The target is RNA 2',3'-cyclic phosphodiesterase from Bacteroidota.

Target sequence: MKRTFIAVDIIPGESLLRTLSVIRKKLADEKIKWTDTGKMHLTLAFIGDTEEEIIRKIAEEVPQIAAETETFNFSVAGLGVFPGLINPRVLWAGIKNFESLNSLQEKISGFLNTLYIMTRDREFKPHLTLGRIKYLRNTANLESLLTEFREEEFQSVRVKEVIYYESILRPEGPQYIPIITAALKA

Starting binder sequence: SIEERARRLFEEHPELLDFRASTGLFDGLDDAYPEYWEGLSEEEANEFMRQAGRLFHEWLRRQQ

Structure prediction before any mutation:
């Protein structure tokens, strides 16, 4: 049994990195566990505990789905929090212009349904996690950032591959191990 | 029990179920509310993650 999910990686460009630097500096006095910029990704499907036979089937099919999907772009834009401003726990960036990403996600979910794996039951609303908020001493800086960056576009991302990951919780945080990396159609 | 901890997470924070159902975000589901697994051994914390994932999928099936 392995805990698995399917995602696309996000490699931050200079514009997103500058924005993250501004955000991190403004929130420097707060207790936030920031996402490693080398490990940013967007989850398309959470699968969970997965038997080895099912892992093999997913690892075989994901490349087929990827080979049928042309490379595409989406935008990282907007700043928000989960669950909301009262007790924010996750700081995230929004995703816009994601019709092709949604189409890819639907193909993956369709396949997973044939394995009796249901991953979502409502409209796809992708997010990029920027950090996990442990404690805020003062909410004013966060509120100011949310207002400033509510609609700001940070980066266009070109998707060239989809990755099937194992997730393992370690003392230092989650570890993500690629099971397979599948290239999209050029 | 570890299962009871996972049930309590979703009972106290039902918004997490809706968020996952719409975003697919499983960035350590449990990282949003680390108080439910911090202080557990590595083995127990991974069991917590398995139970939380199982409970989410059970909840999702009941929505059908």
């Amino acid at each position: 049994m392995k805990r698995t999910f399917i995602a696309v990686d996000i490699i931050p460009g200079e514009s997103l990195l500058r924005t993250l630097s501004v955000i991190r500096k403004k929130l420097a006095d707060e207790k936030i566990k920031w996402t490693d910029t080398g490990k940013m990704h967007l989850t398309l499907a959470f699968i969970g505990d997965t038997e080895e036979e099912i892992i093999r089937k997913i690892a075989e099919e994901v490349p087929q789905i990827a080979a049928e999907t042309e490379t595409f772009n989406f935008s990282v834009a907007g700043l928000g929090v989960f669950p909301g401003l009262i007790n924010p726990r996750v700081l995230w960036a929004g995703i816009k212009n994601f019709e092709s990403l949604n189409s890819l996600q639907e193909k993956i979910s369709g396949f997973l349904n044939t394995l009796y794996i249901m991953t979502r039951d409502r409209e796809f609303k992708p997010h990029l996690t920027l950090g996990r908020i442990k404690y805020l001493r003062n909410t004013a800086n966060l509120e100011s950032l949310l207002t400033e960056f509510r609609e700001e576009e940070f980066q266009s991302v070109r998707v060239k591959e989809v990755i099937y990951y194992e997730s393992i919780l370690r003392p230092e945080g989650p570890q993500y191990i690629p099971i397979i990396t599948a290239a999209l159609k050029a | 029990s570890i299962e009871e901890r996972a049930r309590r997470l979703f009972e106290e924070h039902p918004e997490l179920l809706d968020f996952r159902a719409s975003t697919g975000l499983f960035d350590g589901l449990d990282d949003a509310y680390p108080e439910y697994w911090e202080g557990l051994s590595e083995e127990e914390a991974n069991e917590f993650m398995r139970q939380a994932g199982r409970l989410f999928h059970e909840w999702l099936r009941r929505q059908q």

All structures and effects of edits here are computed predictions, not measurements.

## Round 1

Which way does E42→W move predicted binding? Upward: it improves, and this becomes the working design. E42, in the binder's third helix, forms a salt bridge with the target's R170. Tryptophan instead lies against the target's L169, R170 and P171, suggesting that this patch favors a broad ring over a charge pair.

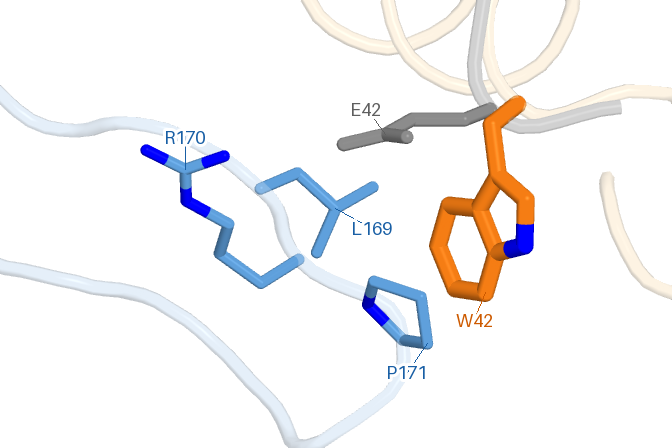
E42→W beside the target's L169, R170 and P171, with the old side chain gray, the new one orange and target residues blue. Each close-up shows one of several predicted models, with close polar atoms joined by dashes; a bond that most other predictions lack is treated as absent in the text.

## Round 2

Is predicted binding lost with S22→D? Yes, it declines, so serine stays. In the binder's second helix, S22 rests against the target's R122 and shares a backbone hydrogen bond with its K125. Aspartate only grazes the target's H127, and the binder shifts, losing contacts through its L16 and T23. A larger, charged group probably fits poorly here.

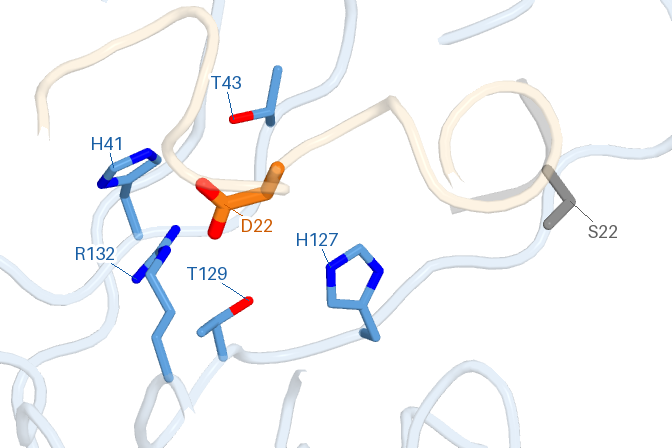
S22→D, with the old binder overlaid on the new pose, near the target's H127, T129 and R132.

## Round 3

Does L16→H undermine the working design? Yes, predicted binding weakens, and the edit is dropped. Leucine in the second helix packs against the target's F82, which histidine hardly reaches. A polar ring may suit this hydrophobic spot less well.

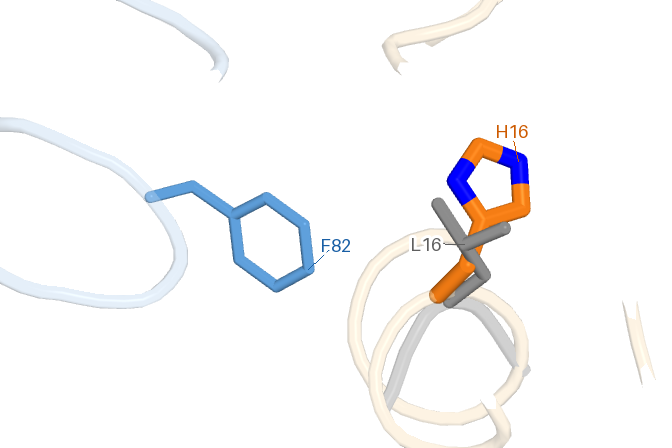
L16→H beside the target's F82.

## Round 4

In which direction does F56→W take modelled binding? Downward, so phenylalanine stays. Tryptophan turns a glancing contact between the third helix and the target's F46 into real packing, but the binder moves. Despite new contacts elsewhere, it loses its hold on the target's R122, K125 and H127, which likely outweighs the gain.

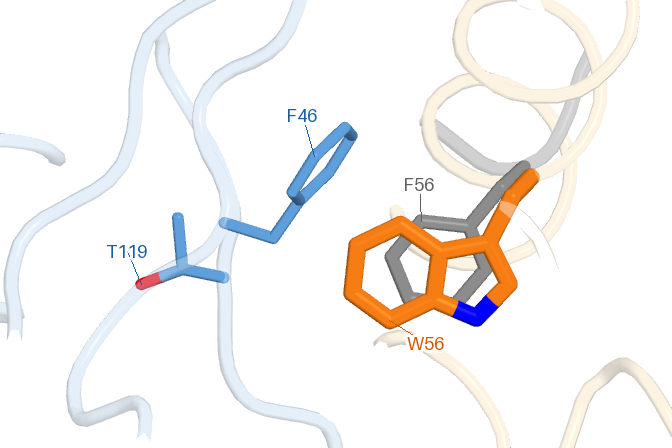
F56→W near the target's F46 and T119.

## Round 5

Is binding expected to suffer with A45→E? Yes, severely, and the edit is rejected. A45, in the third helix, just brushes the target's L169. The variant has no reliable predicted placement, so the cause is uncertain, though a long, charged side chain may not fit beside that leucine.

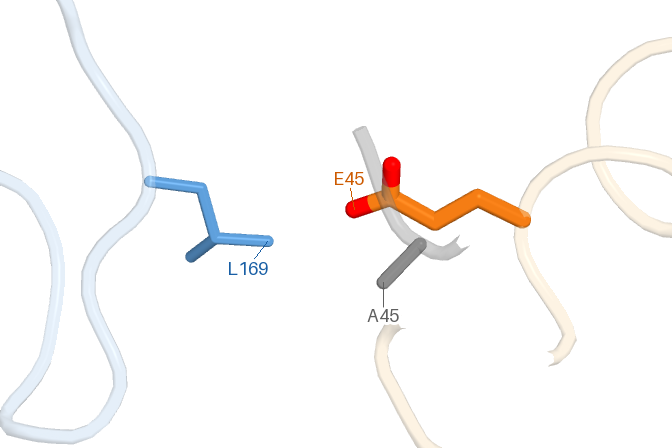
A45→E, overlaid on the earlier design's pose, beside the target's L169.

## Round 6

Does L25→D undercut the working design? No, it builds on it: predicted binding improves, and the edit is kept. This loop leucine scarcely meets the target's H127 and T129. Aspartate hydrogen-bonds to T129 and forms a salt bridge with the target's R132, which also gains a bond to the backbone of the binder's D27. Matching this polar, positive patch seems worth the packing lost at the binder's L16.

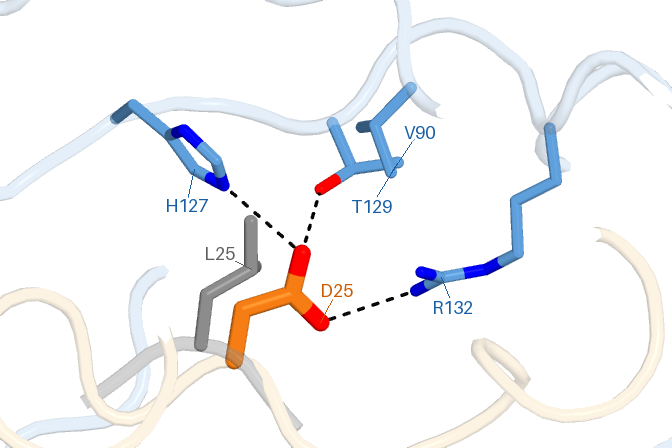
L25→D among the target's V90, H127, T129 and R132.

## Round 7

Where does L16→Y send predicted binding? Downward, so leucine remains. Both residues now only skim the target's F82, but with tyrosine the binder loses its D25 salt bridge and backbone bonds to the target's R120 and R132. The cost appears to be indirect.

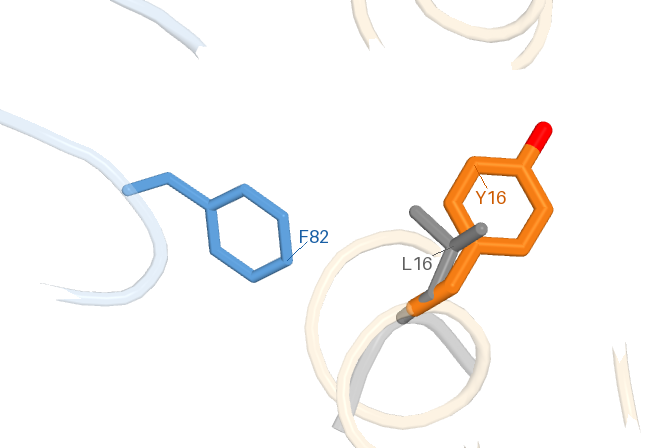
L16→Y beside the target's F82.

## Round 8

Does A32→D cost modelled binding? Yes, a great deal, and alanine is retained. Aspartate keeps this loop position's backbone bond to the target's R89 and adds a salt bridge to its R132. However, alanine's packing on R89 disappears, as does the binder's E35 salt bridge to it. The new charge pair may come at the expense of a better arrangement.

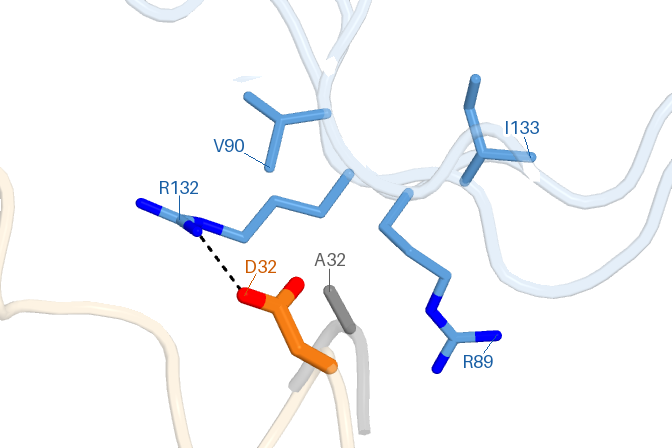
A32→D near the target's R89, V90, R132 and I133.

## Round 9

Does R20→L set the working design back? No, predicted binding improves, and the edit is carried forward. Neither residue at this second-helix position touches the target consistently, so contacts do not explain the gain.

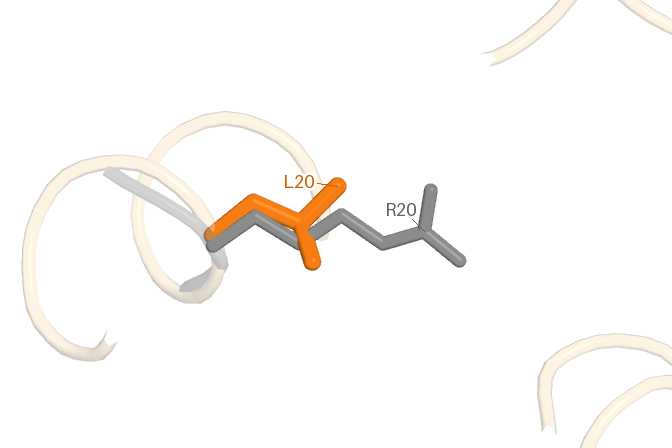
R20→L, with no target residue close enough to be drawn.

## Round 10

Which way does expected binding go with D18→E? Neither way to speak of, so aspartate stays. D18, in the second helix, forms a salt bridge with the target's R122, whereas the longer glutamate barely reaches it. That bridge appears dispensable.

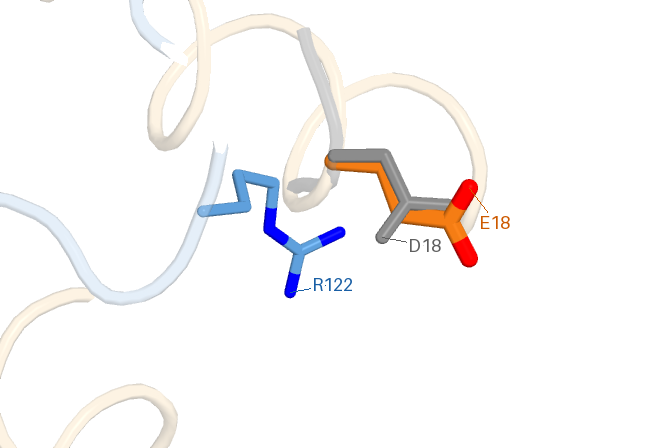
D18→E beside the target's R122.

## Round 11

Is predicted binding lost with D30→E? No, it is about the same, and the working design is unchanged. Both acidic residues pack against the target's L169 from the binder's loop, so the extra length seems immaterial.

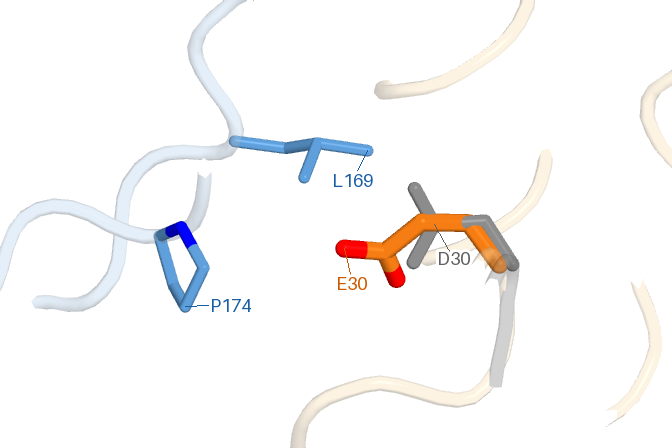
D30→E near the target's L169 and P174.

## Round 12

Does L60→N erode what the working design does well? Yes, modelled binding falls, and leucine stays. From the third helix, L60 nestles against the target's M118, T119 and D121. Asparagine trades that for a hydrogen bond to the M118 backbone, and the binder's A21 loses its packing on the target's R122. Leucine's fit is probably worth more than the bond.

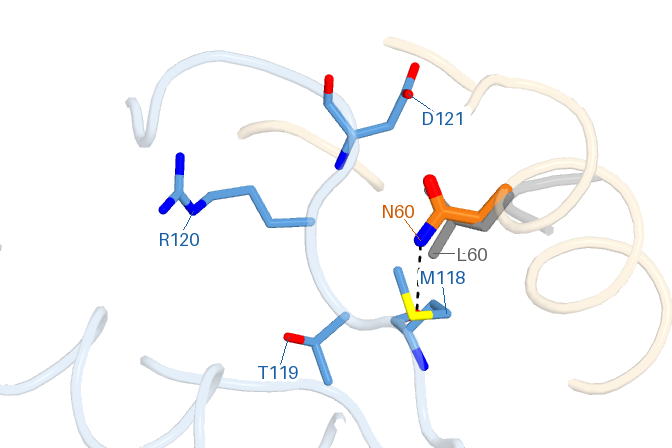
L60→N beside the target's M118, T119, R120 and D121.

## Round 13

How does predicted binding respond to D31→E? It hardly moves, and the edit is not adopted. In the binder's loop, D31 lies against the target's K33, R132 and K134, forming a salt bridge with the last. Glutamate keeps only the K33 and R132 contacts, suggesting that K134 contributes little.

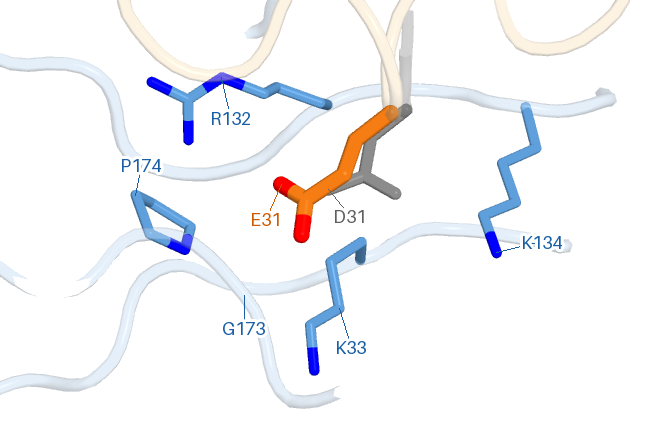
D31→E near the target's K33, R132 and K134.

## Round 14

Is modelled binding lost with Y33→R? Yes, it drops sharply, so tyrosine remains. The loop tyrosine packs against the target's R89, while arginine puts a second positive charge next to it. Repulsion is the likely cause, and neighboring loop contacts with the target's R132 and K134 are lost too.

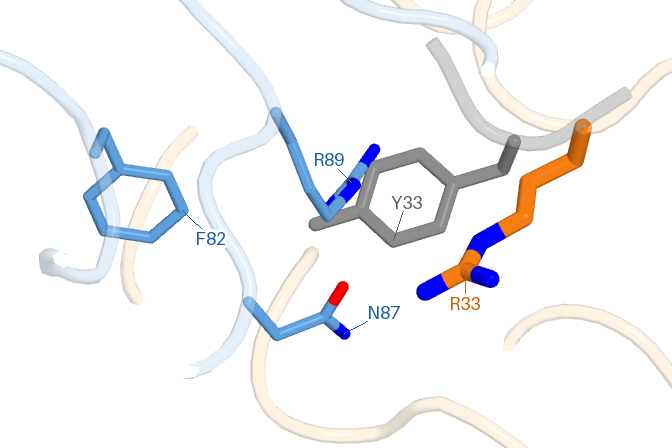
Y33→R near the target's F82, N87 and R89.

## Round 15

Does D31→S undermine the working design? No, it keeps pace in predicted binding, though aspartate is retained. Like glutamate, serine touches the target's K33 and R132 but lets go of K134. Even the negative charge seems optional here.

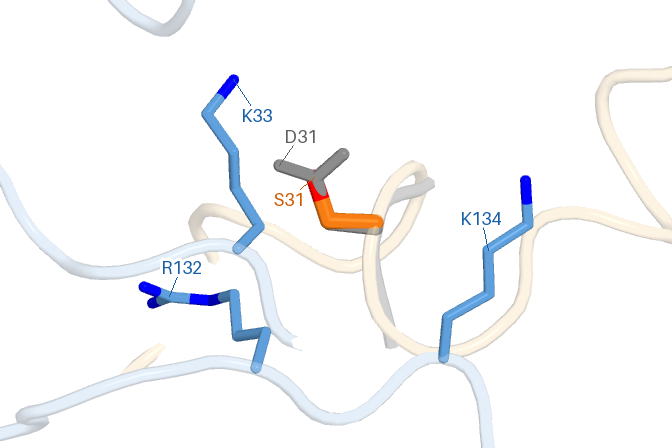
D31→S beside the target's K33, R132 and K134.

## Round 16

In which direction does L60→M shift expected binding? Downward, and the edit is discarded. Methionine keeps leucine's contacts and adds the target's R120, yet the binder loses its A21 backbone bond to R120 and its D25 and D27 links to the target's R132. Taken with asparagine, this suggests that leucine's shape matters as well as its hydrophobicity.

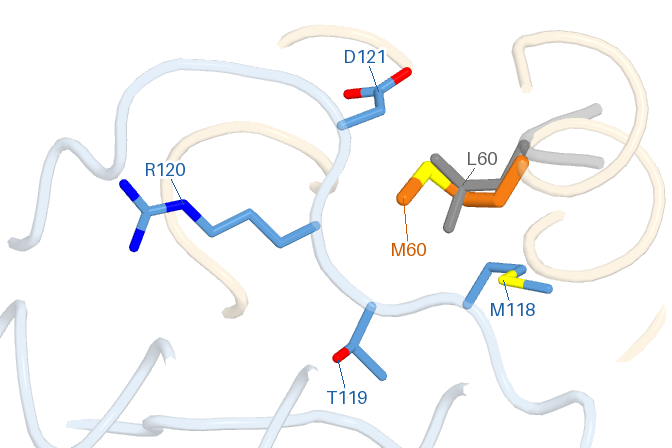
L60→M beside the target's M118, T119, R120 and D121.

## Round 17

Does A21→I sacrifice predicted binding? Yes, heavily, so alanine stays. In the second helix, A21 bonds through its backbone to the target's R120 and packs on its R122. Isoleucine keeps both and adds packing on R120, so the contacts do not account for the drop. Its branched bulk might crowd the site or strain the helix.

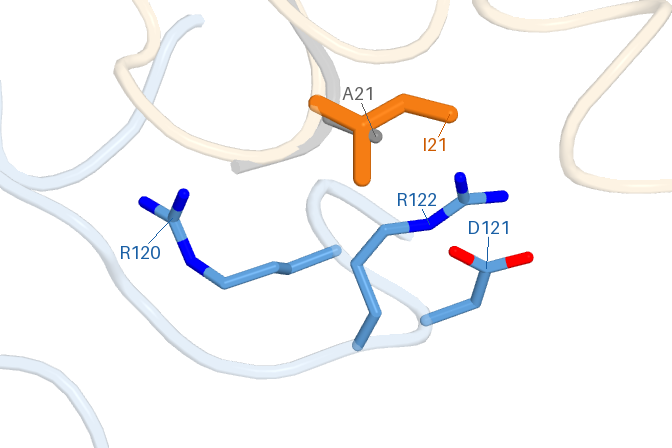
A21→I beside the target's R120, D121 and R122.

## What the predictions favor

The best design overall carries E42→W + L25→D + R20→L. It has a confidently modelled interface and is predicted to bind far better than the start.

Final binder sequence: SIEERARRLFEEHPELLDFLASTGDFDGLDDAYPEYWEGLSWEEANEFMRQAGRLFHEWLRRQQ

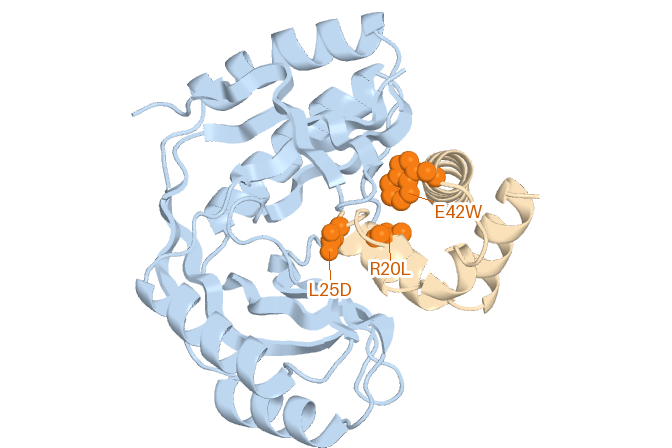
The final complex, with the target pale blue, the binder pale orange and side chains that differ from the start as orange spheres.

The predictions favor a broad aromatic residue at binder position 42, against the target's L169 to P171, and aspartate at 25, facing its T129 and R132. They also favor the binder's Y33 against the target's R89, and its L60 against the target's M118, T119 and D121. Leucine is preferred at binder positions 16 and 20, though direct contacts explain little at 16 and nothing at 20. The binder's D18, D30 and D31 tolerate the replacements tried.

Binder positions 21, 22, 32 and 45 fare best with their small side chains. The predictions argue against enlarging these or the binder's F56, and against placing a positive charge beside the target's R89. An added contact or salt bridge is no sure gain, especially when it displaces contacts elsewhere.